The target is the NifU N-terminal domain of a bacterial protein from the NIF system for iron-sulfur cluster assembly.

Target sequence: MSLYNEIITSYSKNPPNKFEMEDFSVRHKEESRLCGDIIEVFLKIENWIILDFSFIWNTSIITTACASIFWESIIDLNIEDILRFDFYYIWDLVWEISPRRKYAATLGLLATRNAIHKFLWDWIEDDFTNVIK

The binder is a nanobody (VHH), numbered sequentially along its chain rather than by an antibody scheme.

Starting design: QVQLVESGGGLVQAGGSLRLSCAASGYAFSTLPIGWYRQAPGKERELVAGINISGSRTYYADSVKGRFTISRDNAKNTVYLQMNSLKPEDTAVYYCAAKDPLRGGKLYWGQGTQVTVSS

Here is the predicted structure of the unmutated complex.
Amino acid sequence: MSLYNEIITSYSKNPPNKFEMEDFSVRHKEESRLCGDIIEVFLKIENWIILDFSFIWNTSIITTACASIFWESIIDLNIEDILRFDFYYIWDLVWEISPRRKYAATLGLLATRNAIHKFLWDWIEDDFTNVIK
Amino acid sequence: QVQLVESGGGLVQAGGSLRLSCAASGYAFSTLPIGWYRQAPGKERELVAGINISGSRTYYADSVKGRFTISRDNAKNTVYLQMNSLKPEDTAVYYCAAKDPLRGGKLYWGQGTQVTVSS
Repeated sequence: MSLYNEIITSYSKNPPNKFEMEDFSVRHKEESRLCGDIIEVFLKIENWIILDFSFIWNTSIITTACASIFWESIIDLNIEDILRFDFYYIWDLVWEISPRRKYAATLGLLATRNAIHKFLWDWIEDDFTNVIK
Repeated sequence: QVQLVESGGGLVQAGGSLRLSCAASGYAFSTLPIGWYRQAPGKERELVAGINISGSRTYYADSVKGRFTISRDNAKNTVYLQMNSLKPEDTAVYYCAAKDPLRGGKLYWGQGTQVTVSS
């Protein structure tokens, strides 16, 4: 079994921070029209910095694992830097994502970018064309 | 602390126009994203228009699209809501709100201005 499969399995079985955060700065639910997965992220943001995250919903193995790896990687990052991340940021974290899995792999990123837009009131709404390149 | 002062409300006949102003003062947060909310008697406050910091992107609720226009003059730290083709259903207290990303996205509210649209 490849290291990739071990990492994905571990995160999907025991994803960190699966709960509804009470003291969030913003929450956002994203649904993929392409694969039907749903994810809702809660972000704690202070002074432009991601301090904490949580999520809810029953979602696929790939979506859960890639989102969890992504969210752990963005703690202490500036939200403006996160708005520049695309599929290649996810690929660098997870490796060997097949084209069929691109949408599931990026749903956590998409949800997070749109949560940040909602937090900022910049009135931007990203779609998969903005996060899959 | 941030102070927001709305002005421009009043009584107008249906089909008429009003321009609301929201002037921000008192803080280094002189340029923040701004939303206009309204609250009719017995109803919850609703967001009707929003504008980002630069003024390059806007939001409108479906009930006001095509009739209301939000704009801002950052040199004067003022946001405007041009309300055209007013209907009796637009009767409400209108509030501006500024969003502060440094304080977890906290909203700062003005005291509101009454808009009354008569038949």

The site on the target takes in helix residues Lys118, Phe119 and Leu120, strand residues Ser25, Ile45 and Glu46, and loop residues Asn47, Trp48, Trp121, Asp122, Trp123 and Ile124. Every structure and every effect on binding described here comes from calculation, not experiment. Each mutant carries one change to the nanobody and is compared with the working design, the best so far, which at first is the starting design.

## K99R

Lys99 in CDR3 hydrogen-bonds to the backbone of target Lys118 and Phe119 and lies against Phe119 and Trp121. What happens when it becomes arginine?

The change is predicted to be very harmful, and no reliable binding pose emerges. Arginine keeps the positive charge, but its broad, flat tip probably cannot fit where lysine's compact amino group meets the backbone.

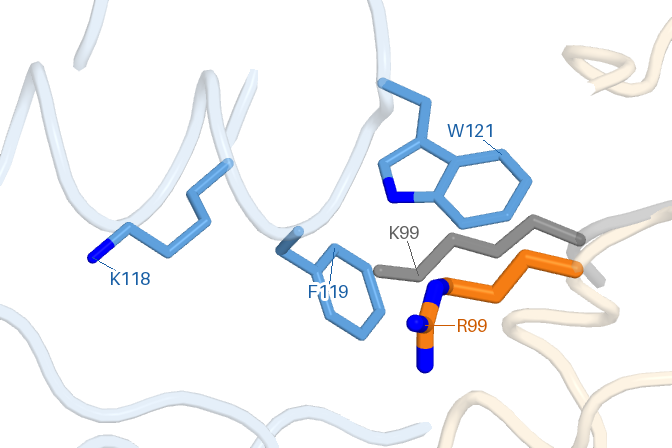
K99R overlaid on the earlier pose near target Lys118, Phe119 and Trp121, with the old side chain gray, the new one orange and target residues blue. Only one of the repeated predictions is pictured each time, with dashes for its possible hydrogen bonds; some don't hold up in repeat predictions, and the text doesn't count them.

## G35T

Gly35 in CDR1 only grazes target Trp121. How does threonine fare here?

The calculation strongly disfavors it and cannot place the mutant with confidence. Glycine's lack of a side chain may leave room for the tryptophan ring, which a branched residue would crowd.

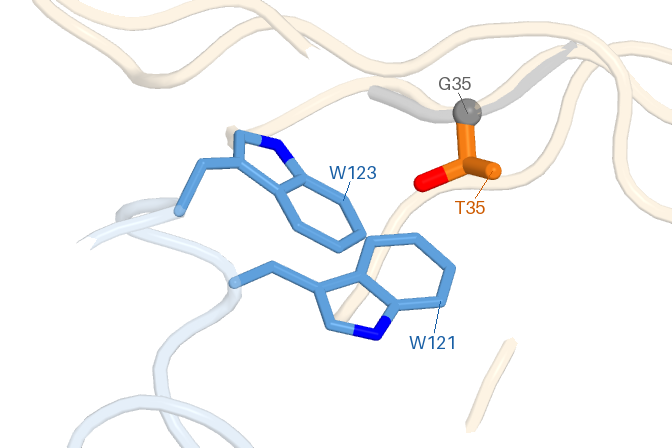
G35T overlaid on the earlier pose, with target Trp121 and Trp123.

## A97S

Ala97, at the base of CDR3, makes slight contact with target Trp121. What does the added hydroxyl of serine do?

It is expected to hurt, and the pose becomes uncertain. A polar group beside the ring may be buried without a hydrogen-bonding partner.

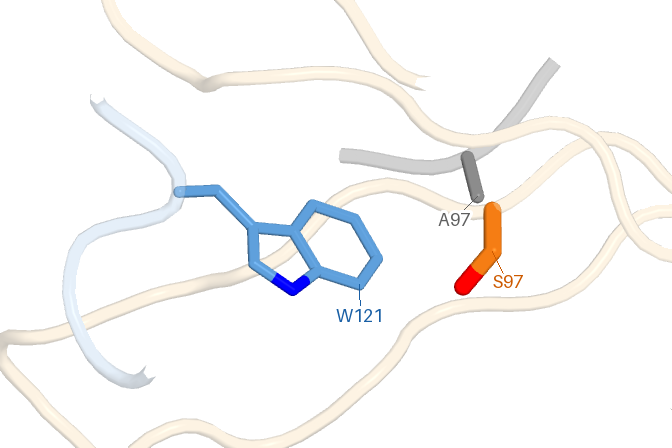
A97S beside target Trp121.

## P101L

Pro101 in CDR3 rests against target Trp48, Phe119 and Leu120. How does the interface respond to leucine?

The modelled interface improves greatly, and this mutant becomes the working design. Leu101 meets the same residues. Next door, binder Leu102 gains a backbone-to-backbone hydrogen bond with target Asn47, while binder Lys99 loses its packing against Phe119. Leucine probably fills this hydrophobic patch better, and removing the proline ring may let the loop settle toward Asn47.

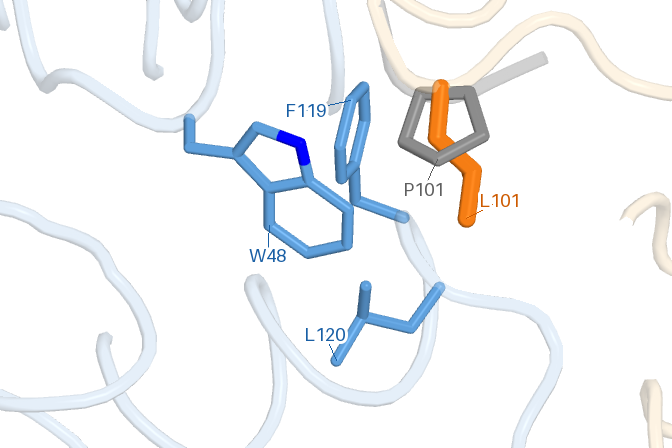
P101L among target Trp48, Phe119 and Leu120.

## T58I

Thr58 in CDR2 brushes target Trp123. What follows from a change to isoleucine?

The calculation disfavors this mutant. Ile58 still only brushes Trp123, but the contact with target Asp122 shifts from binder Asn52 to binder Arg57. Isoleucine may disturb CDR2 a little while adding no useful packing of its own.

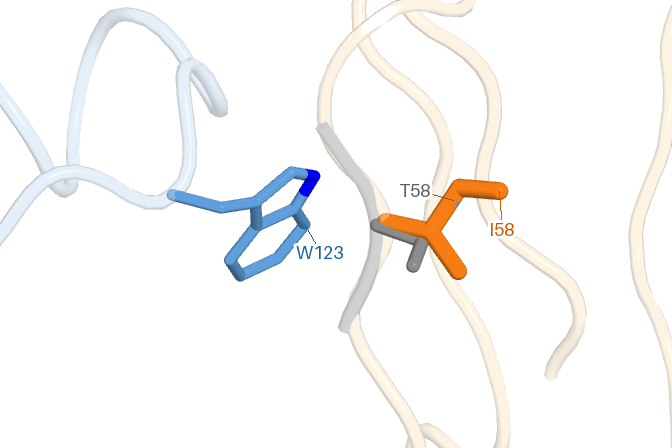
T58I near target Trp123.

## L102P

Leu102 in CDR3 lies against target Trp48 and shares a backbone hydrogen bond with Asn47. What is the effect of proline?

Proline is predicted to be helpful and joins the working design. Both contacts persist, and binder Lys99 again packs against target Phe119. Proline has no backbone NH, so the bond to Asn47 must use its carbonyl. The ring may hold the loop in a shape suited to binding.

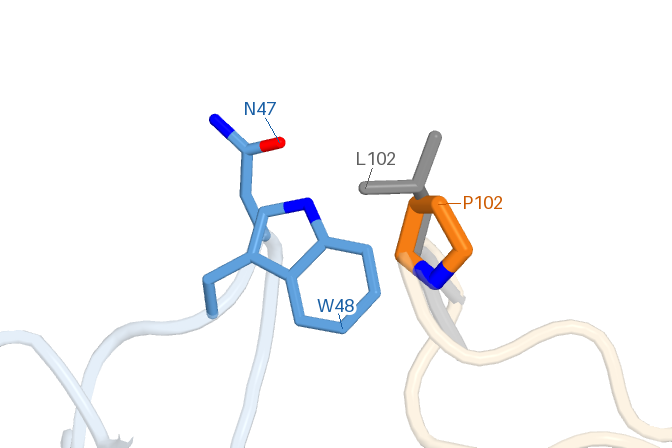
L102P with target Asn47 and Trp48.

## A28G

Ala28 in CDR1 has no lasting contact with the target. What happens when glycine replaces it?

The change is predicted to be harmless but brings no clear gain, so alanine stays. Gly28 makes no lasting contact either, and the lost methyl group probably lies too far from the interface to matter.

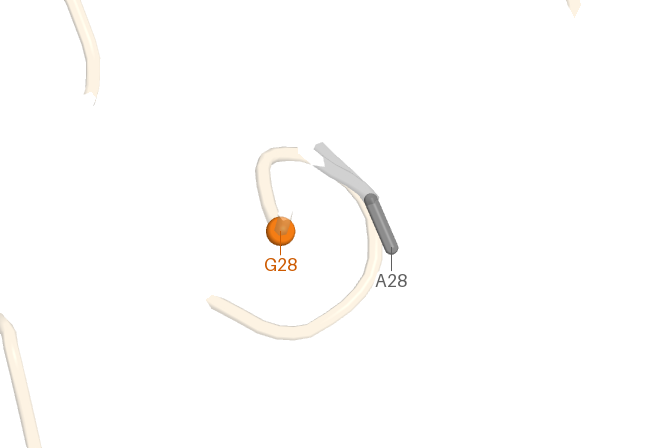
A28G, with no target residue near enough to be drawn.

## G105K

Gly105 in CDR3 lightly touches target Phe119. How does lysine do in its place?

It is expected to hurt badly, and the mutant has no dependable pose. A long, charged side chain may not fit beside Phe119, or the loop may need backbone angles that glycine adopts most easily.

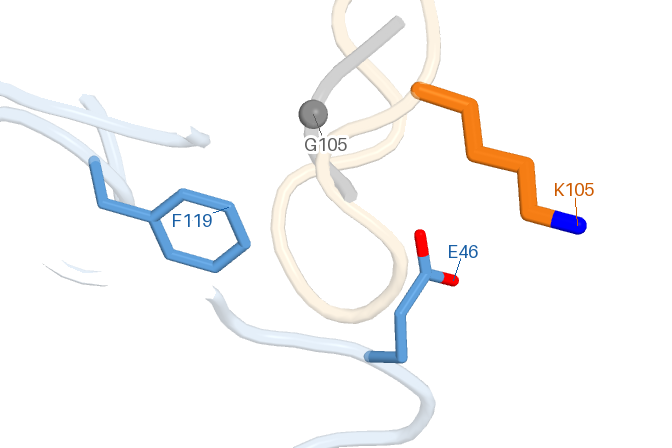
G105K overlaid on the earlier pose, near target Glu46 and Phe119.

## L32M

Leu32 in CDR1 makes no consistent contact with the target. What comes of changing it to methionine?

The modelled interface improves, and Met32 is carried forward. It makes no consistent contact either, and the only difference at the interface is that binder Lys99 stops packing against target Phe119. The contacts do not explain the gain, which might arise from packing within the nanobody.

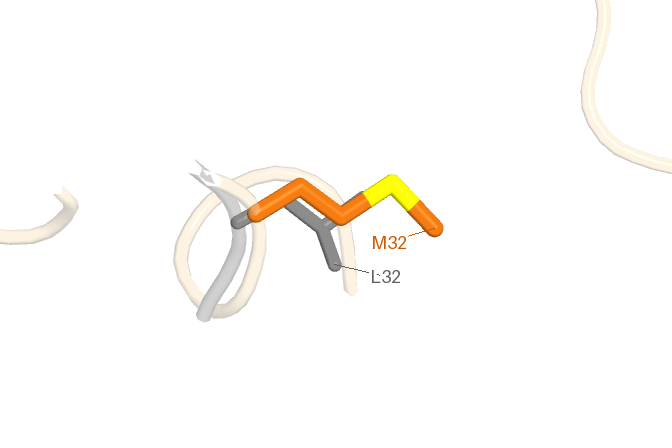
L32M, with no target residue close enough to show.

## G104A

Gly104 in CDR3 skims target Ser25, Ile45, Glu46 and Phe119. What does adding a methyl group do?

Alanine is predicted to be harmful. It skims the same residues, so the contacts offer no explanation. The loop may need glycine's flexibility to turn here.

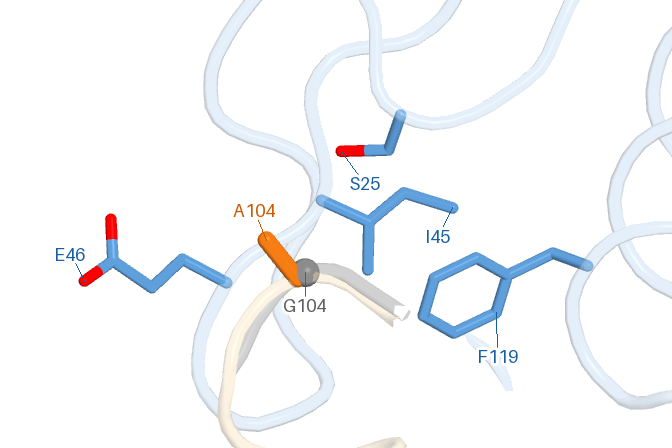
G104A near target Ser25, Ile45, Glu46 and Phe119.

## L107V

Leu107 in CDR3 presses against target Trp121. How does the shorter valine compare?

The modelled interface deteriorates sharply. Val107 still meets Trp121, but binder Tyr37 loses its packing on that ring, and binder Arg57 loses its packing on target Trp123. Binder Lys99 regains contact with Phe119 but gives up its hydrogen bond to Lys118. Such scattered losses suggest that leucine's reach helps seat the whole nanobody.

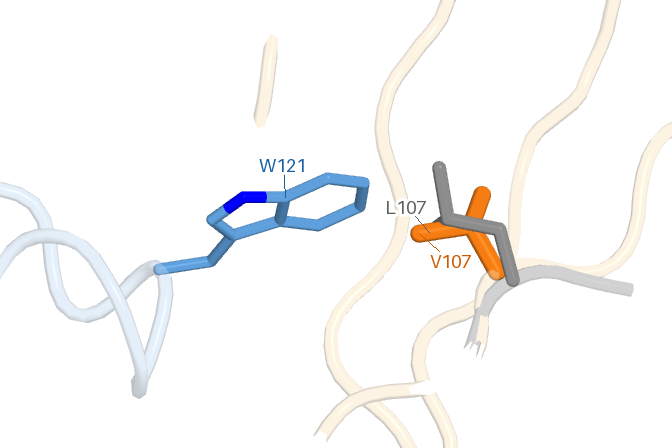
L107V against target Trp121.

## R57Y

In the working design, Arg57 of CDR2 hydrogen-bonds to the backbone of target Asp122 and Trp123 and lies along Trp123 and Ile124. What happens with tyrosine?

This mutant is strongly disfavored by the calculation, and its pose is unreliable. Tyrosine offers a surface for packing, but its rigid ring and lone hydroxyl probably cannot reproduce the hydrogen bonds of a flexible arginine.

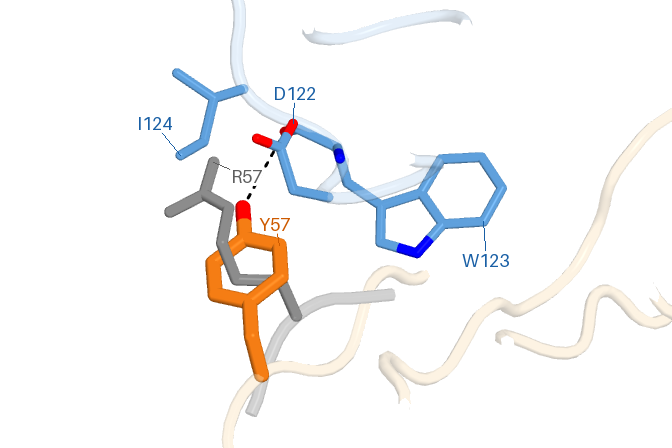
R57Y with target Asp122, Trp123 and Ile124.

## I34L

Ile34 in CDR1 has only marginal contact with target Trp121. What is the result of using its isomer, leucine?

The calculation is essentially indifferent, and isoleucine is kept. Leu34 has the same marginal contact. This position usually points into a nanobody's core, where a similar hydrophobic residue may serve equally well.

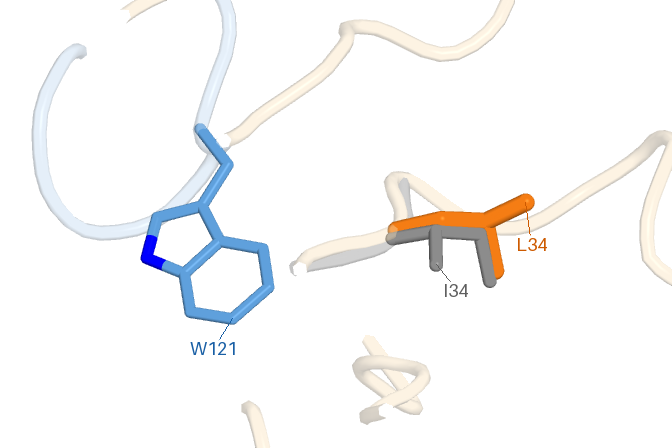
I34L near target Trp121.

## T58Y

Thr58 in CDR2 still just grazes target Trp123. How does tyrosine fare at this position?

It is expected neither to help nor to hurt, so threonine remains. Tyr58 also just grazes Trp123, suggesting that the side chain points away from the target. Bulk alone is therefore unlikely to explain the predicted cost of isoleucine, and the lack of a hydroxyl is one possible cause.

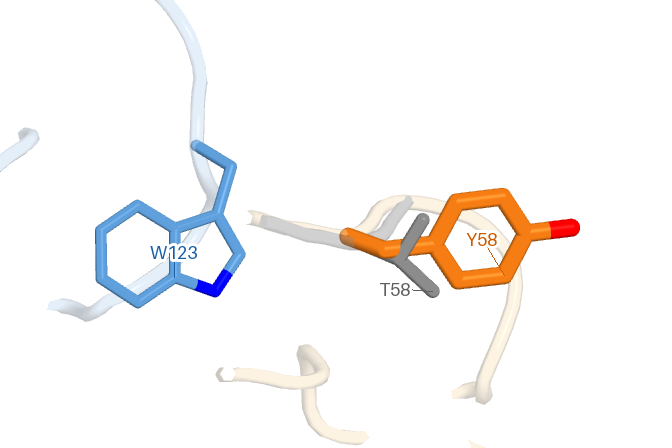
T58Y near target Trp123.

## K99M

Lys99 in CDR3 now packs against target Trp121 and keeps its hydrogen bonds to the backbone of Lys118 and Phe119. What does methionine do here?

The change is predicted to be very harmful, leaving no trustworthy pose. Methionine mimics lysine's hydrocarbon stem but cannot donate side-chain hydrogen bonds. Together with the arginine mutant, this suggests that the site needs both lysine's amino group and its slender shape.

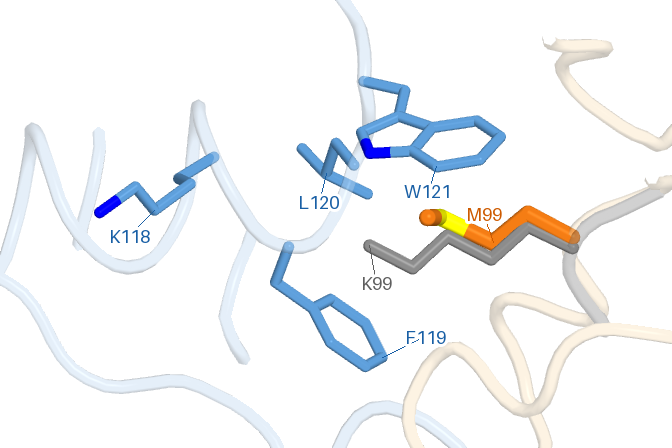
K99M overlaid on the earlier pose, with target Lys118, Phe119, Leu120 and Trp121.

## L101F

Leu101 in CDR3 sits against target Trp48, Phe119 and Leu120. How does the interface respond to phenylalanine?

The modelled interface deteriorates greatly. Phe101 touches the same residues, but binder Pro102 loses both its hydrogen bond to target Asn47 and its packing on Trp48, and binder Lys99 loses its bond to Lys118. The larger ring probably pushes CDR3 away from the target.

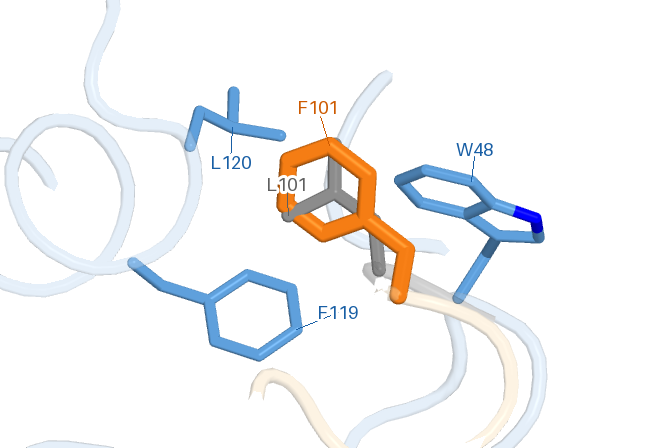
L101F among target Trp48, Phe119 and Leu120.

## G50D

Gly50 in CDR2 makes faint contact with target Trp123. What follows when it becomes aspartate?

Aspartate is expected to hurt severely, and the complex can no longer be modelled with confidence. It likely takes up space the tryptophan needs and buries a charge beside the ring, though this mutant cannot separate the two effects.

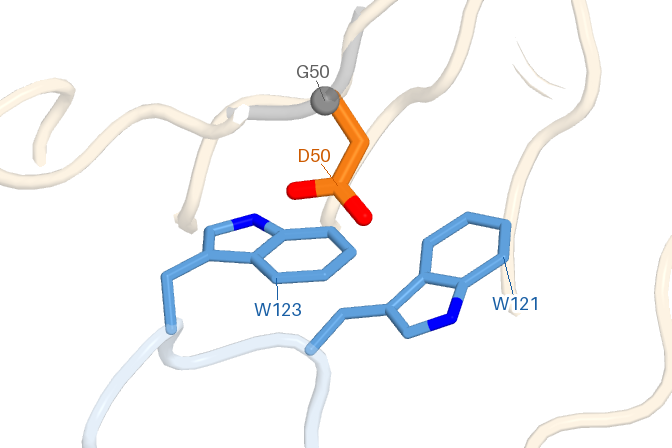
G50D overlaid on the earlier pose, with target Trp121 and Trp123.

## P102L

Pro102 in CDR3 packs against target Trp48 and bonds through its backbone to Asn47. With Met32 now present, what does a return to leucine do?

The calculation disfavors the reversal, so proline stays. Leu102 makes the same contacts, which fits the idea that proline contributes by restraining the loop.

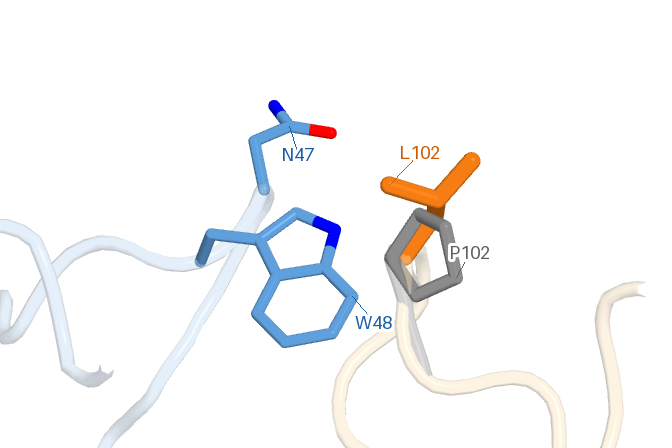
P102L with target Asn47 and Trp48.

## What this target wants

The best design is L32M+P101L+L102P. It is predicted to bind far better than the starting design, and its modelled interface is confident.

Final design: QVQLVESGGGLVQAGGSLRLSCAASGYAFSTMPIGWYRQAPGKERELVAGINISGSRTYYADSVKGRFTISRDNAKNTVYLQMNSLKPEDTAVYYCAAKDLPRGGKLYWGQGTQVTVSS

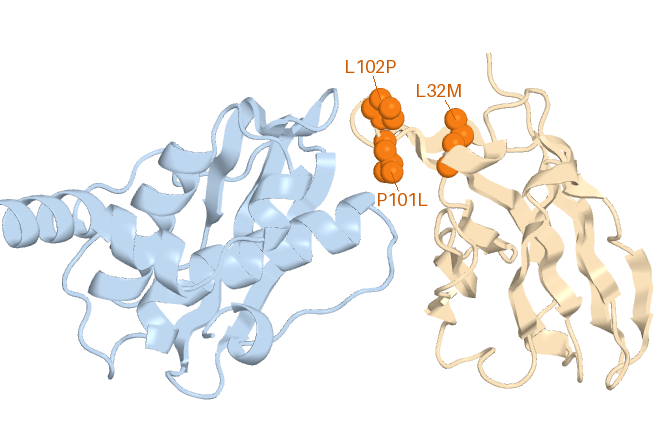
The final complex, with the target pale blue, the binder pale orange and the side chains that differ from the start as orange spheres.

The predictions favor a binder that surrounds the target's aromatic side chains and hydrogen-bonds to the backbone beside them. Binder Pro33, Tyr37, Lys99 and Leu107 pack against target Trp121, while binder Leu47, Arg57 and Tyr59 meet target Trp123. Of these packing residues, Pro33, Tyr37, Leu47 and Tyr59 remain untested, as does binder Asn52 against target Asp122.

The favored polar anchors on the binder are Lys99, for the backbone of target Lys118 and Phe119, and Arg57, for that of Asp122 and Trp123. The patch formed by target Trp48, Phe119 and Leu120 prefers a medium-sized aliphatic residue at binder position 101, with leucine ahead of both proline and phenylalanine. Proline is favored at 102, beside target Asn47 and Trp48, as is leucine over valine at 107. Methionine at 32 is also favored, for reasons the contacts do not reveal.

The calculations argue against replacing either anchor, and against adding bulk or polarity at binder Gly35, Gly50, Ala97, Gly104 and Gly105, even though these residues hardly touch the target. Positions 28 and 34 accept the conservative changes tried, and 58 accepts tyrosine but not isoleucine, with no predicted gain from any of them.